The binder covers a patch of hydrogenase 3 maturation protease, from Bacteroidota, where a helix near the C-terminus lies beside a set of strands. Hydrophobic side chains fill the space between them, and charged and polar residues line the strands and loops alongside. Every structure here is computed, and every verdict on binding comes from assessing those models, not from measurement.

Target sequence: MLFVGIGNVLKRDDGVGVFISQNLEKNASVDALTVEVSIENYIGKINSLAPEKLILIDCVDFGKDAGYYKLTDLNTMRDFTTNTHNISLGRLKDLFVVDDIKVLGIQPGDVSFGEGLTQDVEKTAFEVLRIITQQLQHKNN

Starting binder sequence: SEREEALRIALRYYYAIADAGDASEEEDERLLRDAREDLEEALPDPEDVEEMMREFRESLERARRRRQ

Predicted complex (target, then binder):
Amino acid sequence: MLFVGIGNVLKRDDGVGVFISQNLEKNASVDALTVEVSIENYIGKINSLAPEKLILIDCVDFGKDAGYYKLTDLNTMRDFTTNTHNISLGRLKDLFVVDDIKVLGIQPGDVSFGEGLTQDVEKTAFEVLRIITQQLQHKNN
Amino acid sequence: SEREEALRIALRYYYAIADAGDASEEEDERLLRDAREDLEEALPDPEDVEEMMREFRESLERARRRRQ
């Protein structure tokens, strides 16, 4: 399973996927990759890693409160408004060797120009990090 | 919270499916029963449970094809 962080750190909460993946990359027990806004440049690398499942971590507008998140299949994402990243993902899916692609979508509060996460989205980012890292700790036992 | 438990259960069973290299059909059915029990305890809406169960069955089917 490979976690891939997507987003723009210069647009507040739109950087949440990158924030999570950068922290996961510090943990040797987690397979994670940070691609920012350039996932199309990483198709060859992702295919060579040959993950059985790809989990894309990205900002998604579910129409919910800031910090809401949901794990969904990429192929069923048509019902949610997404940033330009998701439009690119829909067109790029056929270039991946892996056919099992999920999106861990996180609802933004503020995507204006600027660095740093809003409080609700930062709380979610640490909650997600804790959940992911705790699963691998139990598995390594 | 409900979404925290949903993510925890999803990751638990995605890892279990990925690690089930030599699993029998009976072991796969037990895994799906365990997943449903966890989801039903955590998620009050039956439609949310069925959505996640569909995801687990699809992941398991893909894992079986890779083992062939």

The binder is a helical minibinder of 68 residues. Its first helix lies against target Phe3, Tyr69, Leu71 and the C-terminal helix, while its third faces the charged area around target Lys53, Asp73, Asp100 and Lys102. Each round edits the template, meaning the best design so far, and is compared with it.

## Round 1: Arg62Ala

Arg62Ala, in the binder's third helix, leaves predicted binding unchanged. The arginine packs against target Asp99 and Asp100 and forms salt bridges with both, whereas alanine hardly reaches them. Those bridges may be worth little because they lie near solvent and bring the arginine close to the like charge of target Lys102. The starting design remains the template.

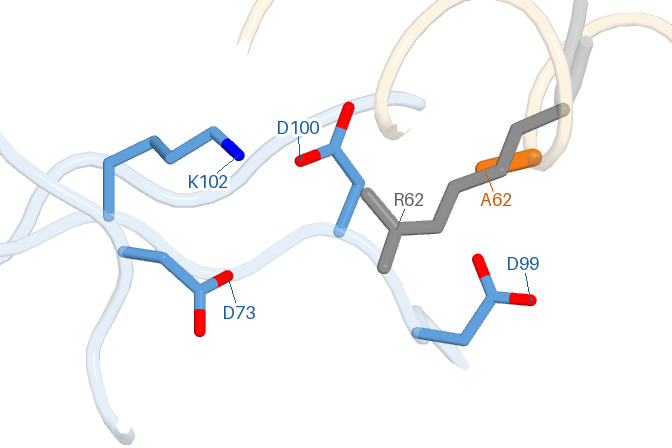
Arg62Ala near target Asp99, Asp100 and Lys102, with the old side chain in gray, the new one in orange and target residues in blue. Here and below, any dashes link polar atoms that lie close in one sampled model; the description keeps to bonds found in a majority of the models.

## Round 2: Glu55Arg and Ser59Asn

With Glu55Arg and Ser59Asn, predicted affinity falls sharply. In the template, binder Glu55 pairs with target Lys102, and binder Ser59 hydrogen-bonds to target Lys53 and Asp100. The variant cannot be placed reliably on the target, so its contacts are unknown. Charge reversal near the lysine or crowding at position 59 could be responsible, and both edits are dropped.

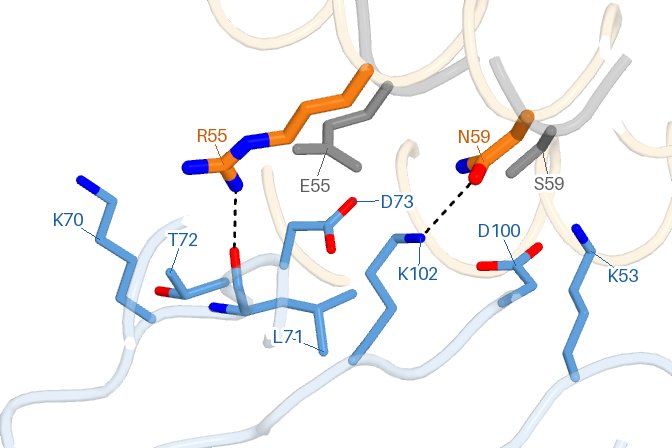
Glu55Arg and Ser59Asn with target Lys53, Asp73, Asp100 and Lys102.

## Round 3: Tyr15Phe

Tyr15Phe, in the first helix, reduces predicted binding. Both rings lie against target Met1 and Leu136, but phenylalanine contacts target Phe3 and Gln135 in place of Lys139, and binder Tyr14 loses touch with target Met1. The hydroxyl may suit this partly polar edge, although no lost hydrogen bond explains the result. Tyrosine stays.

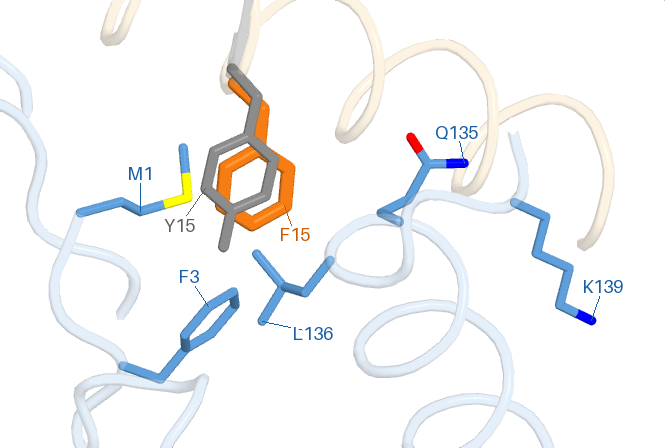
Tyr15Phe among target Met1, Phe3, Gln135, Leu136 and Lys139.

## Round 4: Ala10Gln

Ala10Gln improves predicted binding. Alanine in the first helix only grazes target Leu71, while glutamine packs against it and hydrogen-bonds to its backbone. An amide long enough to reach a strand's main chain probably helps fix the helix in place. Binder Glu55 also gains hydrogen bonds to target Thr72 and the Asp73 backbone, though these appear in round 1 without any benefit. Gln10 enters the template.

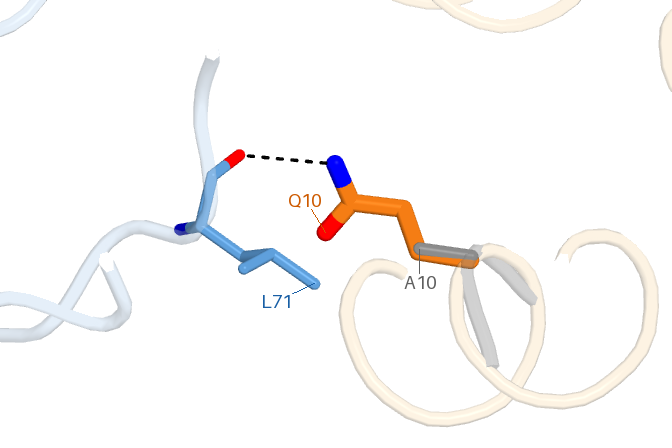
Ala10Gln beside target Leu71.

## Round 5: Glu55Gly and Ser59Ala

The variant carrying Glu55Gly and Ser59Ala is expected to be a weaker binder. Glycine gives up the glutamate's contacts with target Thr72 and Asp73. Alanine has no hydroxyl to maintain the serine's hydrogen bonds, which in this template reach target Lys53, Asp100 and Lys102. This round alone cannot say which loss matters, and neither edit is kept.

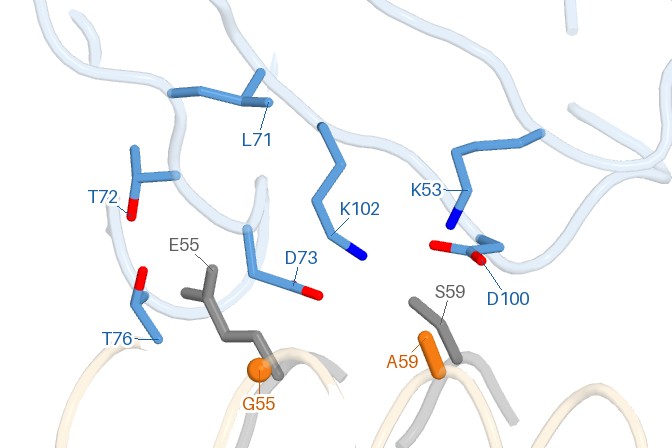
Glu55Gly and Ser59Ala facing target Lys53, Thr72, Asp73, Asp100 and Lys102.

## Round 6: Ser59Gln

Ser59Gln ranks far worse. Glutamine still hydrogen-bonds to target Lys53 and Asp100, though not to Lys102. Farther away, binder Leu11 loses target Phe3 and binder Glu55 loses target Thr72. The likely problem is length: reaching the same partners with a longer side chain may shift the binder off its seat. The template keeps serine.

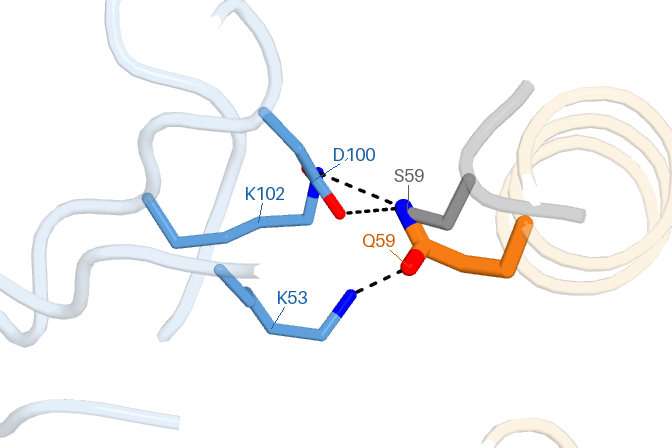
Ser59Gln with target Lys53, Asp100 and Lys102.

## Round 7: Glu4Gln and Arg66Lys

Predicted binding is unchanged by Glu4Gln and Arg66Lys. Binder Glu4 forms a salt bridge with target Arg130 but sits near the like charge of target Glu127. Neutral glutamine hydrogen-bonds to both, plausibly giving up an attraction and a repulsion together. At the end of the third helix, lysine preserves the arginine's links to target Asp99 and the Glu52 backbone. The template stands.

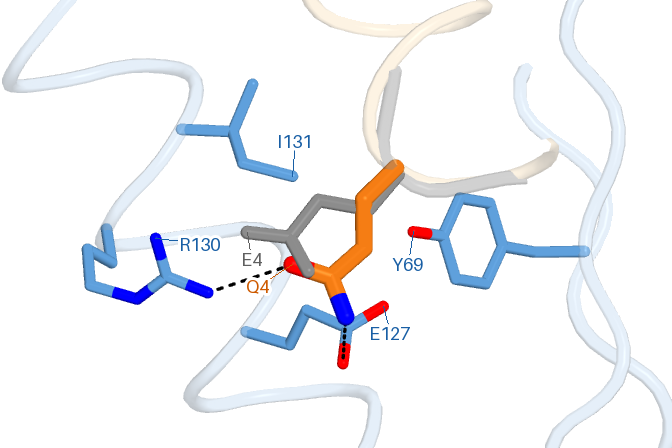
Glu4Gln near target Glu127, Arg130 and Ile131.

## Round 8: Ala18Glu and Arg62Phe

Predicted affinity rises with Ala18Glu and Arg62Phe. Binder Ala18 scarcely meets target Glu52, whereas glutamate packs against it and target Met1 and hydrogen-bonds to the Met1 backbone, despite the neighbouring negative charge. Phenylalanine keeps the packing against target Asp99 and Asp100, shedding both the arginine's salt bridges and its like-charge approach to Lys102. Either edit could supply the gain, and both join the template.

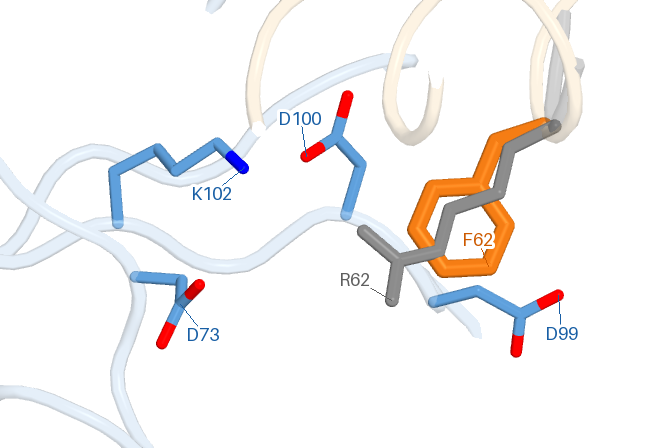
Arg62Phe beside target Asp73, Asp99, Asp100 and Lys102.

## Round 9: Glu58Arg

Glu58Arg makes no appreciable difference to predicted binding. This third-helix position faces both target Asp73 and Lys102. Glutamate pairs with the lysine and lies near the aspartate, and arginine does the reverse. Either charge finds an attraction and a repulsion, which probably explains the tie. Glu58 is retained.

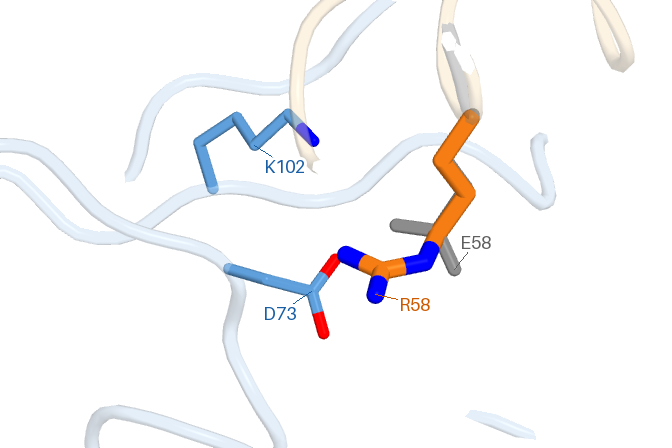
Glu58Arg between target Asp73 and Lys102.

## Round 10: Arg3Glu

Arg3Glu ranks level with the template. At the start of the first helix, both side chains rest against target Tyr68 and Tyr69, and neither forms a salt bridge. The contact seems to depend on the side chain's carbon stem more than on its charge. The edit is not carried forward.

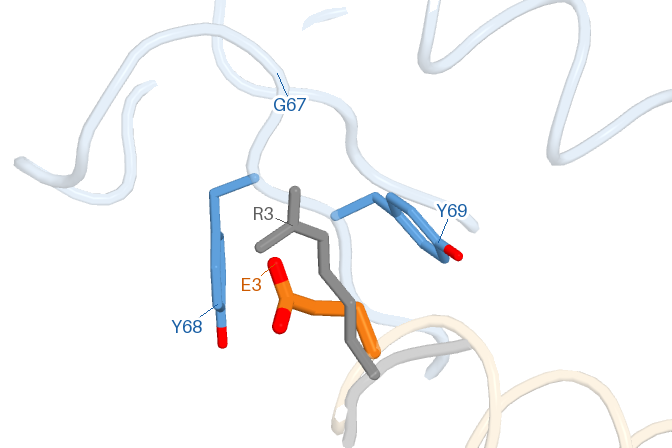
Arg3Glu against target Gly67, Tyr68 and Tyr69.

## Round 11: Leu11Thr and Tyr15Leu

Leu11Thr with Tyr15Leu greatly reduces predicted binding. In the template, binder Leu11 nestles against target Phe3, Ile132 and Gln135, and binder Tyr15 covers target Met1, Gln135 and Leu136 a turn away. No dependable bound arrangement emerges for the variant. Shrinking both residues probably leaves the hydrophobic centre underfilled, though their shares cannot be separated. Both edits are discarded.

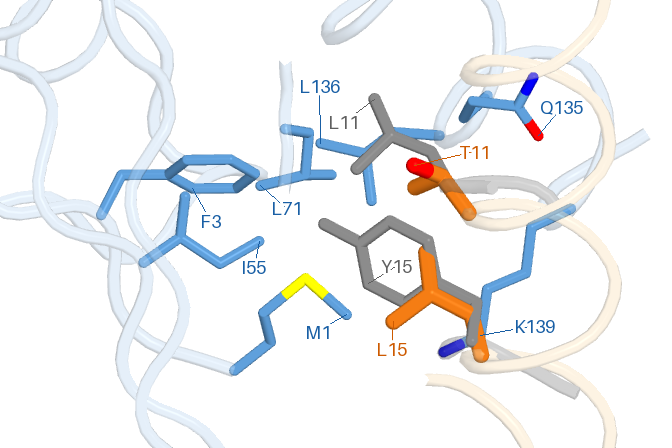
Leu11Thr and Tyr15Leu, laid onto the template's pose, near target Met1, Phe3, Gln135 and Leu136.

## Round 12: Leu11Ile and Ser59Gln

Leu11Ile combined with Ser59Gln is expected to be a much weaker binder. Isoleucine, which branches closer to the backbone, keeps target Phe3 and Gln135 but misses Ile132. Glutamine again bonds to target Lys53 and Asp100, and again binder Glu55 loses its hydrogen bond to target Thr72. Ser59Gln alone causes a large drop in round 6, so isoleucine's own effect remains uncertain. Neither edit is adopted.

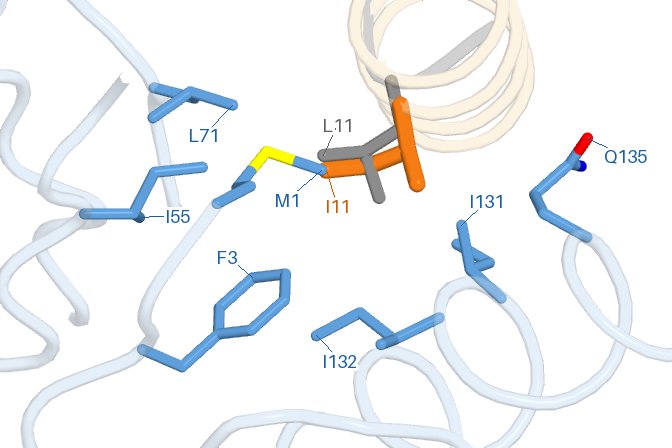
Leu11Ile among target Phe3, Ile131, Ile132 and Gln135.

## Round 13: Arg8Pro and Glu58Tyr

Predicted affinity falls with Arg8Pro and Glu58Tyr. Proline still touches target Ile131 but lacks the arginine's hydrogen bonds to target Gln134 and Gln135. Tyrosine gives up the salt bridge to target Lys102 and finds no lasting partner. Binder Arg3 and Glu4 lose contacts too, consistent with proline distorting the first helix, although the edits are not tested separately. The template is kept.

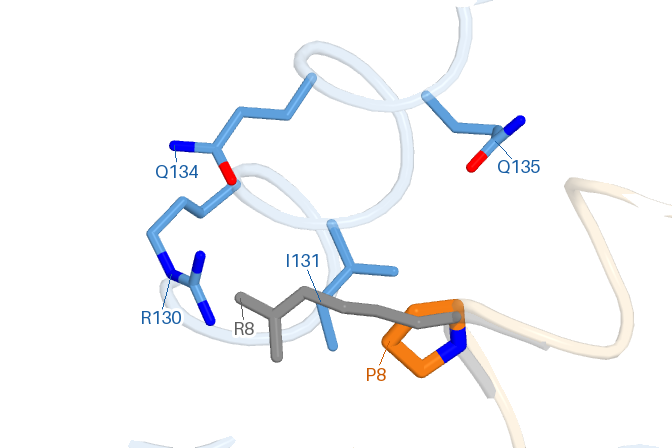
Arg8Pro beside target Arg130, Ile131, Gln134 and Gln135.

## Round 14: Phe62Arg

Phe62Arg leaves predicted binding about where it is. The restored arginine packs against target Asp99 and Asp100 and bridges to Asp100, but again approaches target Lys102. Because this undoes one edit from round 8 at no evident cost, Ala18Glu is the probable source of that round's gain. Phe62 stays in the template.

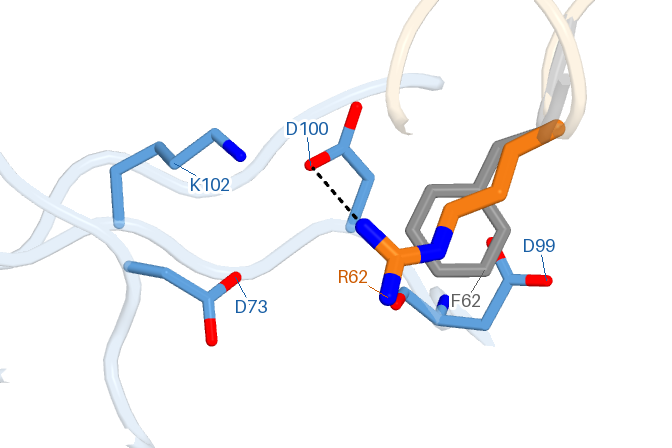
Phe62Arg near target Asp73, Asp99, Asp100 and Lys102.

## Round 15: Arg3Lys and Glu51Gln

Arg3Lys and Glu51Gln together have no clear effect on predicted affinity. Lysine lies against target Tyr68 and Tyr69 just as arginine does. In the third helix, glutamine trades the glutamate's salt bridge with target Lys70 for a hydrogen bond to target Thr72, apparently an even exchange. The template does not change.

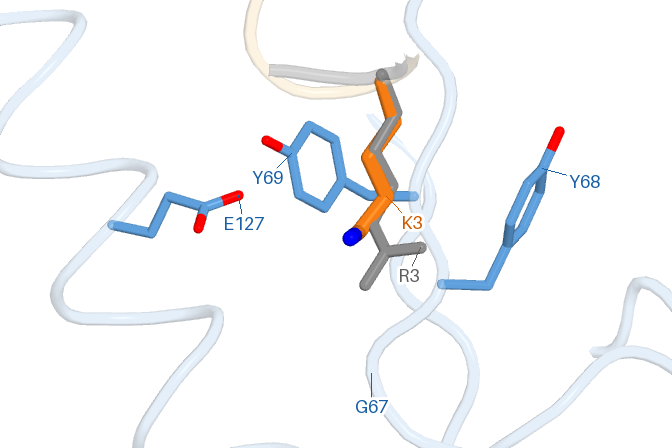
Arg3Lys near target Tyr68, Tyr69 and Glu127.

## Round 16: Glu55Gly

With Glu55Gly alone, predicted binding holds steady. Glycine loses the hydrogen bonds to target Thr72 and the Asp73 backbone, but also removes a negative charge near Asp73. Binder Glu51 and Arg54 pick up contacts with target Thr76, which may compensate. This points to Ser59Ala as the costly edit in round 5, with the caveat that the template has since changed. Glu55 remains.

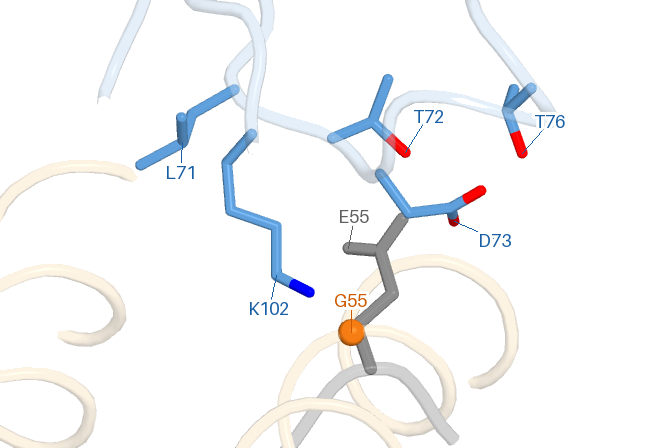
Glu55Gly facing target Thr72, Asp73, Thr76 and Lys102.

## Round 17: Leu11Gln and Glu18Arg

Leu11Gln and Glu18Arg bring a steep fall in predicted affinity. The model settles on no trustworthy placement, so any explanation rests on the template. Glutamine would put a polar amide against target Phe3 and Ile132, and arginine would replace the glutamate that bonds to the backbone of target Met1. Either could do the damage, and both are set aside.

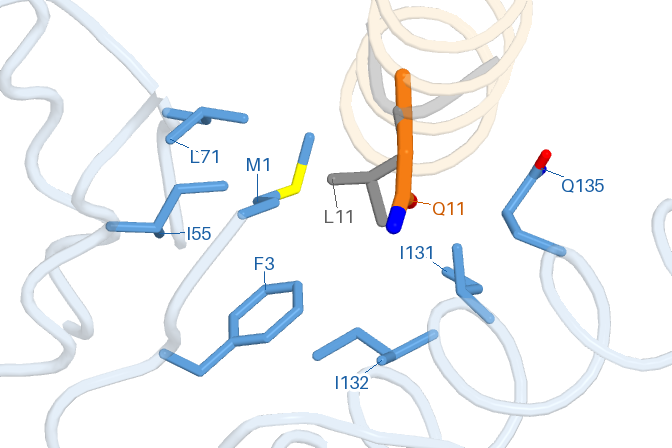
Leu11Gln, laid onto the template's pose, among target Phe3, Ile55, Ile131 and Ile132.

## Round 18: Leu11Met

Leu11Met ranks about the same as the template. Methionine keeps the leucine's partners and also reaches target Met1, Ile55 and Ile131, while binder Glu4, Arg8 and Glu18 each give up some contact. The site appears to accept a flexible hydrophobic side chain, but the wider reach brings no net predicted gain. Leucine is retained.

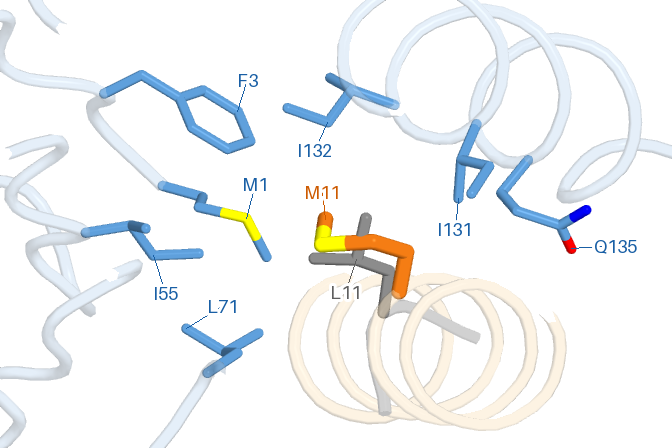
Leu11Met among target Met1, Phe3, Ile55, Ile131, Ile132 and Gln135.

## The final design

The best design overall is the template from round 8, carrying Ala10Gln, Ala18Glu and Arg62Phe. Its interface is modelled with confidence, and it is expected to be a much stronger binder than the starting design.

Final binder sequence: SEREEALRIQLRYYYAIEDAGDASEEEDERLLRDAREDLEEALPDPEDVEEMMREFRESLEFARRRRQ

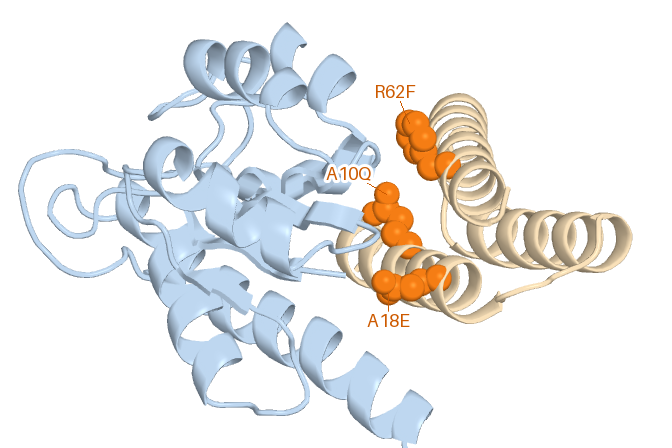
The whole final complex, with the target in pale blue, the binder in pale orange and the side chains that differ from the start as orange spheres.

## What this target wants

The predictions favor a hydrophobic centre on the binder's first helix, with leucine or methionine at position 11 against target Phe3 and Ile132, and tyrosine rather than phenylalanine at 15. Binder Leu7 and Tyr14 add packing against target Leu71 but are never varied. Around this centre, the models favor polar side chains that reach the target's backbone: Gln10 to target Leu71 and, by inference from the reversal at 62, Glu18 to target Met1.

On the third helix, the predictions favor serine at 59, small and able to bond to target Lys53 and Asp100. Every variant that replaces it ranks worse. Binder positions 3, 4, 51, 55, 58, 62 and 66 each tolerate some substitution, and rearranging their salt bridges offers little predicted benefit.

The clearest thing to avoid is a longer side chain such as glutamine at 59. Polar residues at 11 and proline within the first helix also look unfavorable in the models, though each is seen only alongside another edit.